# Reading a nanobody interface with a RelE/ParE family toxin

The target is a type II toxin-antitoxin system RelE/ParE family toxin from Xanthobacter.

Target sequence: MSFRLRATARRNIETIDAYLRAESPAAAVRTASRFLSTFERLSLFPYSGEPSSRPGVRVTAVPGTRYIVTYRVLPTRDVEVIAVIHSAQNRKT

Starting nanobody, numbered sequentially along the chain: QVQLVESGGGLVQAGGSLRLSCAASGFTLSIVQAYWYRQAPGKEREWVAAISKKGDKTEYADSVKGRFTISRDNAKNTVYLQMNSLKPEDTAVYYCYVYLGDDYWGQGTQVTVSA

This is the structural model for those sequences.
């Protein structure tokens, strides 16, 4: 099983990285590492995130950050990362 | 009919231990990965631990690493969660979960950790 990033998720990560590099290059590196570790966990255990209000869409927090990953499990059992958003932007439904 | 039934919850003092069990019926547990979740009062349900079909790979939420151990006994069609060094923040209803063409949840077992 593997993971892949939807175009939206790639743009989210690029935007976050640019913002953090302007503030602290060290924070940018740490955050990128935590995103990757989270994606790798999902590729091994696709159901280690929580169901969301959207059918078929799951969510999981990125440990040590204020970011949340939204994703789905494809029919192939691969994980598609849909978005990476700040937890303040993920309003409960 | 697919069923998951958790047991082993209870009241325990901080620093104590509990062992949860999740007995599966209506399917062979060895064909799925198994997961533990928990939900504390007023909080969203969160993932706790996961184990591969054979039991050779495991992963844990950061908050429980080093204290909790997920295991499985496929001959008994059962998944376990050994919880050591319990803290008040571990107080929650614990749920067993599998995906088998659809989401299957147990009814949950209450764990209460007093200070």
């Amino acid at each position: 099983m593997s993971f892949r990033l939807r175009a939206t998720a790639r743009r989210n990560i690029e935007t976050i990285d640019a913002y953090l590099r302007a503030e602290s290059p060290a924070a940018a590196v740490r955050t990128a590492s935590r995103f990757l570790s989270t994606f790798e966990r999902l590729s091994l255990f696709p159901y280690s995130g929580e169901p969301s209000s959207r059918p078929g869409v799951r969510v999981t927090a990125v440990p040590g950050t204020r970011y949340i990953v939204t994703y789905r499990v494809l029919p192939t059992r691969d994980v598609e990362v849909i978005a990476v958003i700040h937890s303040a932007q993920n309003r409960k439904t | 009919q697919v069923q998951l039934v958790e047991s082993g919850g209870g009241l325990v003092q901080a620093g104590g231990s509990l062992r949860l069990s999740c007995a599966a019926s209506g399917f062979t547990l060895s064909i799925v990965q198994a997961y533990w979740y928990r939900q504390a009062p007023g909080k969203e349900r969160e993932w706790v631990a996961a184990i591969s079909k054979k039991g050779d790979k495991t992963e844990y939420a950061d908050s429980v690493k080093g204290r909790f151990t997920i295991s499985r006994d496929n001959a008994k069609n059962t998944v376990y969660l050994q919880m050591n060094s319990l803290k008040p923040e571990d107080t929650a209803v614990y749920y067993c979960y599998v995906y088998l063409g659809d989401d299957y949840w147990g009814q949950g077992t209450q764990v209460t950790v007093s200070a």

All structures here are computer models, and all effects on binding are predicted from them rather than measured.

## CDR1 and CDR3

How does Y35A, in the binder's CDR1, compare with the starting design, our first reference?

Result: It ranks far worse. The tyrosine packs against target loop residues F45, Y47 and S48 and hydrogen-bonds to the Y47 backbone. Alanine has neither ring nor hydroxyl, and no reliable complex emerges, suggesting that the tyrosine is an anchor.

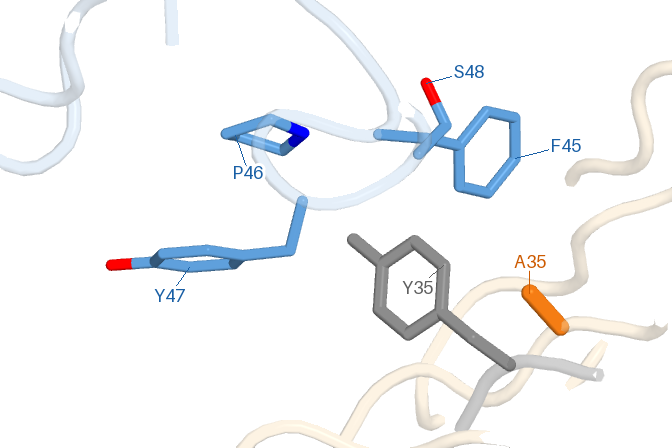
Y35A is shown beside target F45, P46, Y47 and S48, with the old side chain gray, the new one orange and target residues blue. Each close-up shows one of several predicted models, with close polar atoms joined by dashes; the text counts only contacts that most of the models share.

What does Q33M do, nearby in CDR1?

Result: The predicted loss is large. Glutamine lies against target F45 and hydrogen-bonds to the backbone of target L44. Methionine is similarly long but lacks the amide, which may be why its binding pose is uncertain.

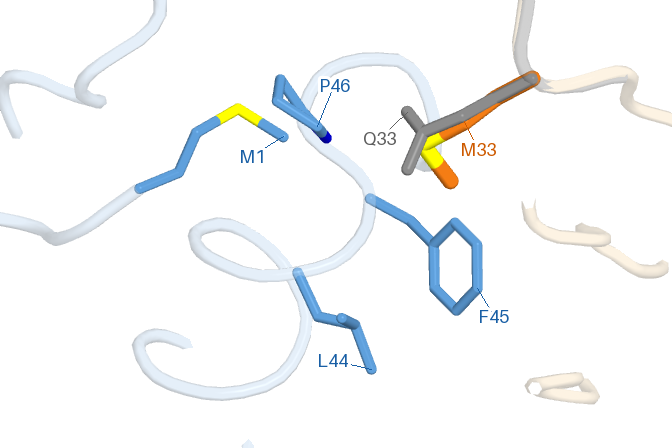
Q33M, laid onto the reference pose, is shown with target M1, L44, F45 and P46.

How does Y99P fare in CDR3?

Result: It ranks about level, so the reference stands. Proline packs against target Y47 as tyrosine does, so an aromatic side chain appears dispensable here.

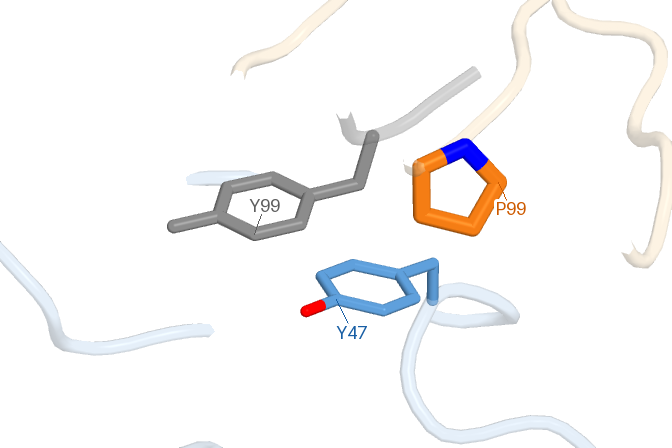
Y99P is shown next to target Y47.

What happens with Y35H in CDR1?

Result: This design ranks worse. Histidine still meets target Y47 and S48 but loses the F45 contact and the backbone hydrogen bond, probably because it is shorter. Elsewhere, binder R45 and E46 gain contacts with target E50, while binder Y37, W47 and D62 lose links to target R58, E50 and P63, respectively.

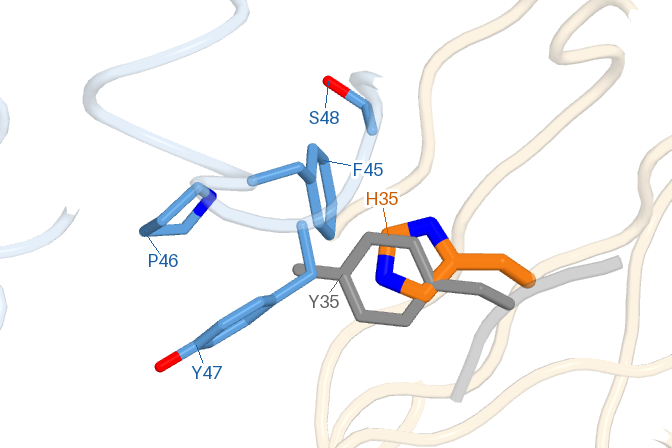
Y35H is shown with target F45, P46, Y47 and S48.

## Around target F45 and Y47

What is the effect of A50I in CDR2?

Result: It brings a large predicted loss. Alanine's methyl group sits against target F45, and with isoleucine the model finds no dependable pose. The space may be too tight for a branched side chain.

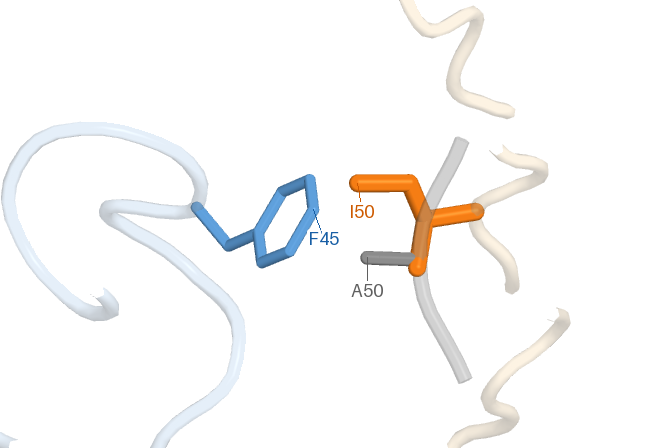
A50I is shown beside target F45.

How does S52Y, also in CDR2, compare?

Result: The design ranks far worse. Serine packs against target F45, whereas tyrosine touches both F45 and L44. Despite the added contact, the bulky ring plausibly disturbs the fit.

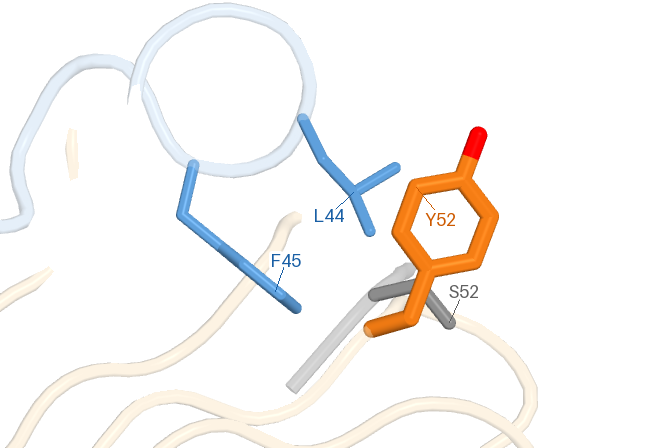
S52Y is shown with target L44 and F45.

What does Y99L do in CDR3?

Result: Leucine ranks worse. It packs against target Y47, just as tyrosine and proline do, so the contacts leave the loss unexplained.

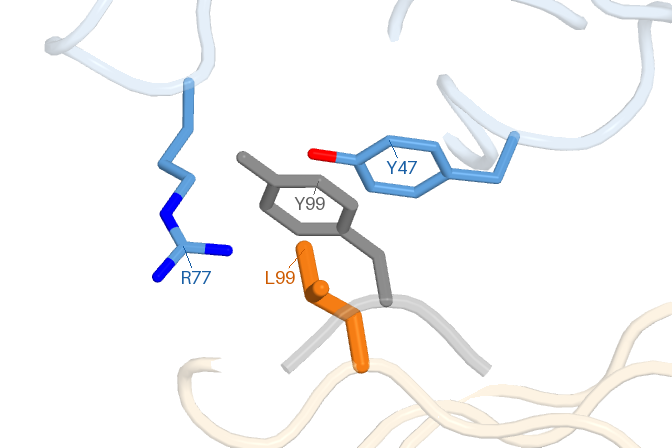
Y99L is shown with target Y47 and R77.

How does Q33Y fare in CDR1?

Result: It is a predicted loss. Tyrosine keeps the contact with target F45 and reaches target M1, but the hydrogen bond to the L44 backbone disappears. Extra packing apparently cannot replace that bond.

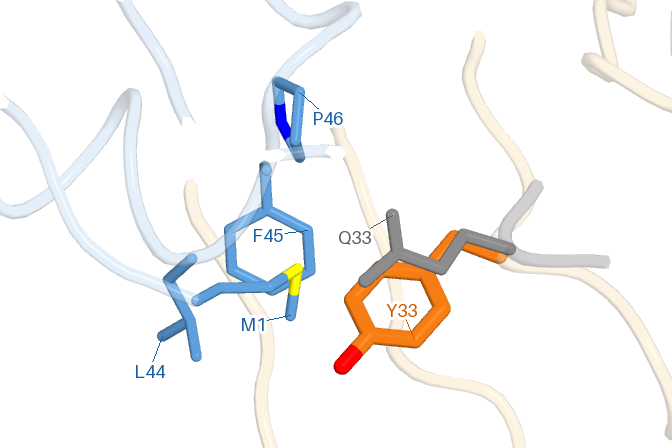
Q33Y is shown with target M1, L44, F45 and P46.

What follows from I51P in CDR2?

Result: It ranks far worse. Isoleucine only grazes target F45, yet the proline design has no trustworthy pose. Proline removes a backbone NH and restricts the chain, so it may distort the segment carrying binder A50 and S52.

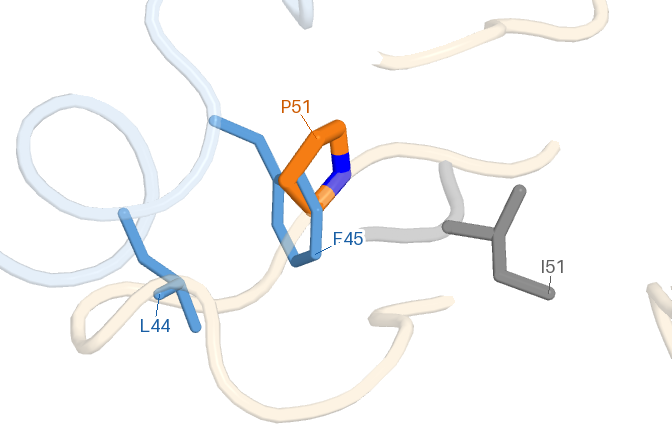
I51P, laid onto the reference pose, is shown with target L44 and F45.

What about S52D, one residue along?

Result: The ranking is essentially unchanged, and the reference stays. Aspartate packs against target F45 as serine does. A short side chain seems acceptable here even when charged.

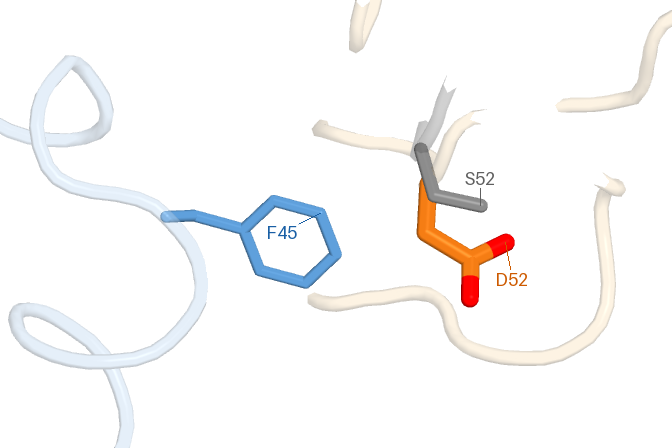
S52D is shown beside target F45.

How does Q33N compare in CDR1?

Result: The predicted loss is large, and the pose is uncertain. Asparagine keeps glutamine's amide but is one carbon shorter, so it may not reach the backbone of target L44. All three replacements suggest that both length and chemistry matter.

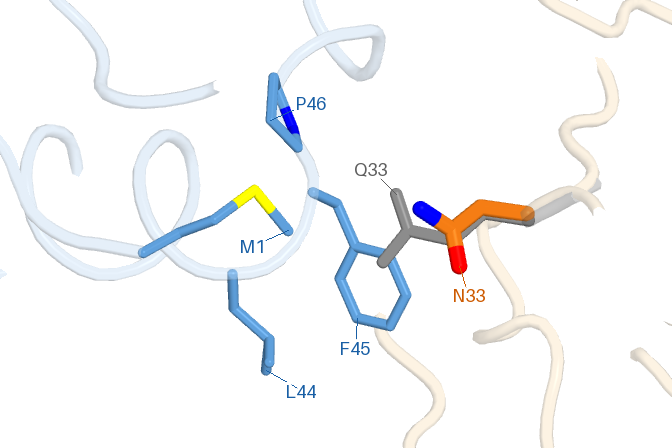
Q33N, laid onto the reference pose, is shown with target M1, L44, F45 and P46.

What does S52R do in CDR2?

Result: Arginine ranks worse, although it retains the contact with target F45. Taken with tyrosine and aspartate, it suggests that this position has little use for a large side chain.

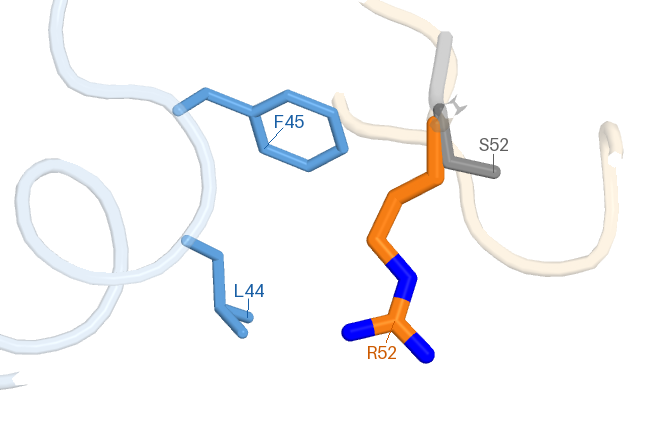
S52R is shown with target L44 and F45.

## The loop contacts and their surroundings

How does K57V fare in CDR2?

Result: It ranks better and becomes the reference. Lysine lies against target L44, while valine packs against F45 instead. A compact, uncharged side chain may suit this hydrophobic patch. The gain comes even though binder Y37 loses its hydrogen bond to target R58 and binder W47 loses its backbone hydrogen bond to target E50.

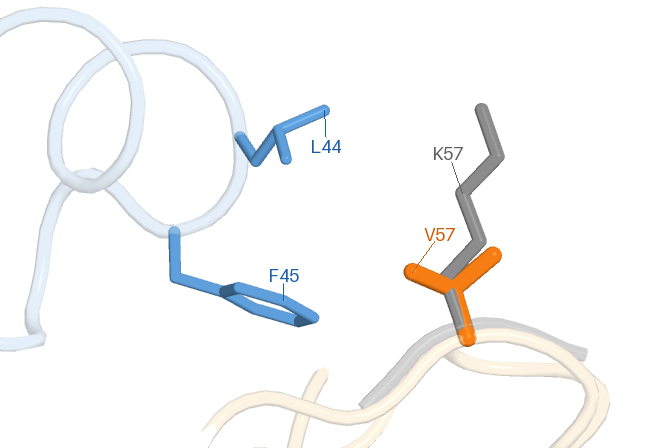
K57V is shown with target L44 and F45.

What happens when Y97Q, in CDR3, is added?

Result: This is a predicted gain, making K57V + Y97Q the reference. In the preceding reference, tyrosine packs against target Y47 and hydrogen-bonds to target R58, whereas glutamine only brushes them. Meanwhile, binder framework residue R45 forms a salt bridge with target E50. The benefit may therefore be indirect, with the smaller residue letting the interface settle differently.

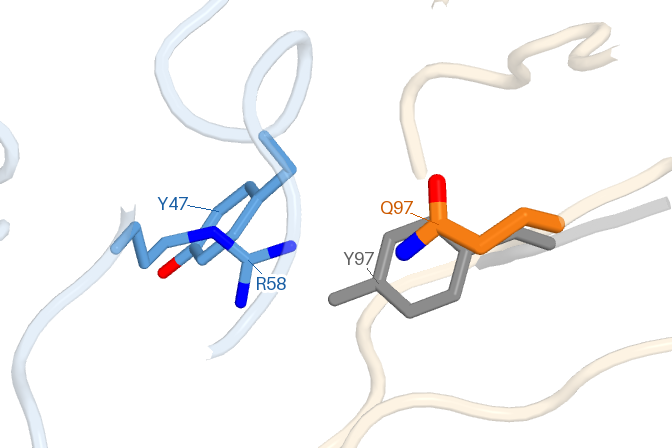
Y97Q is shown with target Y47 and R58.

How does Y99S, in CDR3, compare with this reference?

Result: It ranks far worse. Serine keeps the contact with target Y47 and adds a hydrogen bond to it. Binder Y37 also regains its bond to target R58, and binder E59 meets target R41. However, the salt bridge from binder R45 to target E50 is lost, which may outweigh those additions.

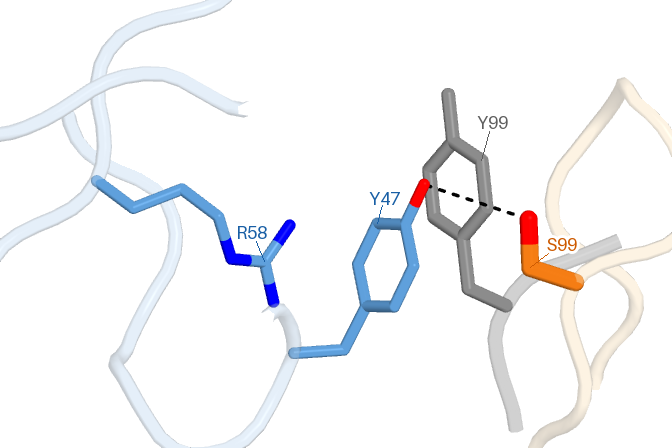
Y99S is shown with target Y47 and R58.

What is the effect of Y35W in CDR1?

Result: A large loss is predicted, with no convincing pose. Tryptophan is bulkier and lacks the hydroxyl, so it probably cannot reproduce tyrosine's fit against target F45, Y47 and S48 or its backbone hydrogen bond. Smaller and larger replacements both rank worse.

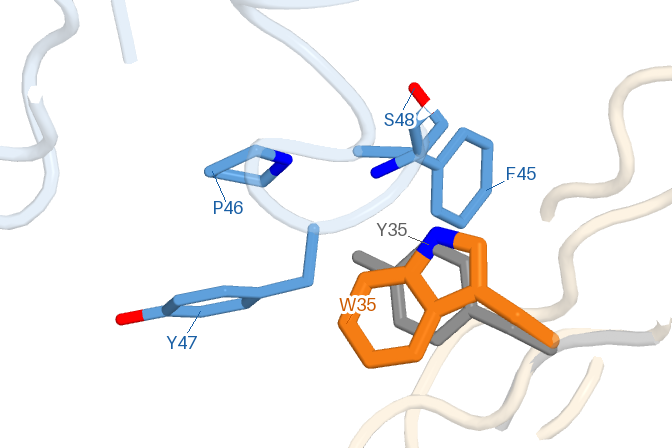
Y35W, laid onto the reference pose, is shown with target F45, P46, Y47 and S48.

How does Y99I fare in CDR3?

Result: The design ranks far worse. Isoleucine packs against target Y47 and reaches target R77, and the same binder Y37 and E59 contacts appear as with serine. Two salt bridges disappear: binder R45 to target E50, and binder D103 to target R58. Every residue tried at 99 touches Y47, so its influence on the wider interface may matter more than that contact alone.

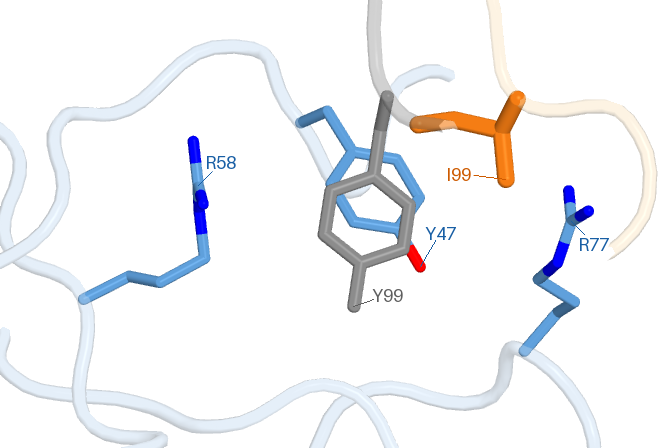
Y99I is shown with target Y47, R58 and R77.

## What this target wants from a binder

The best design is K57V + Y97Q, which ranks better than the start and has a confidently predicted interface.

Final sequence: QVQLVESGGGLVQAGGSLRLSCAASGFTLSIVQAYWYRQAPGKEREWVAAISKKGDVTEYADSVKGRFTISRDNAKNTVYLQMNSLKPEDTAVYYCQVYLGDDYWGQGTQVTVSA

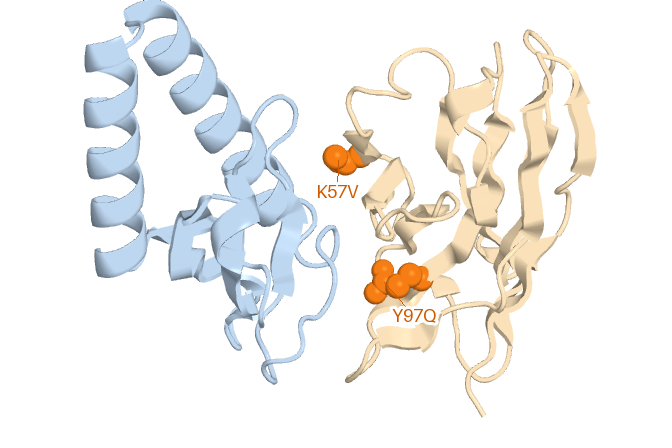
The whole final complex is shown with the target pale blue, the binder pale orange and the side chains that differ from the start as orange spheres.

The predictions favor a close fit around the target's F45 to E50 loop, secured by hydrogen bonds to the target backbone. On the binder, that means glutamine at 33, bonding to target L44, and tyrosine at 35, bonding to target Y47. Binder Y37 adds bonds to the backbone of target Y47 and G49, and binder W47 packs against target R41 and S48, though neither is tested by an edit.

Facing target F45, the models prefer compact binder residues: alanine at 50, serine or aspartate at 52, and valine at 57. In CDR3 they favor glutamine at 97 and tyrosine at 99, where proline is comparable but is tried only in the starting design. The best design also pairs binder R45 with target E50 and binder D103 with target R58, salt bridges that seem worth preserving.

The predictions argue against replacing binder Q33 or Y35, adding bulk at 50 or 52, putting proline at 51, or using leucine, isoleucine or serine at 99. An extra contact at the edited position is no guarantee of a predicted gain, so each edit is best judged across the whole interface.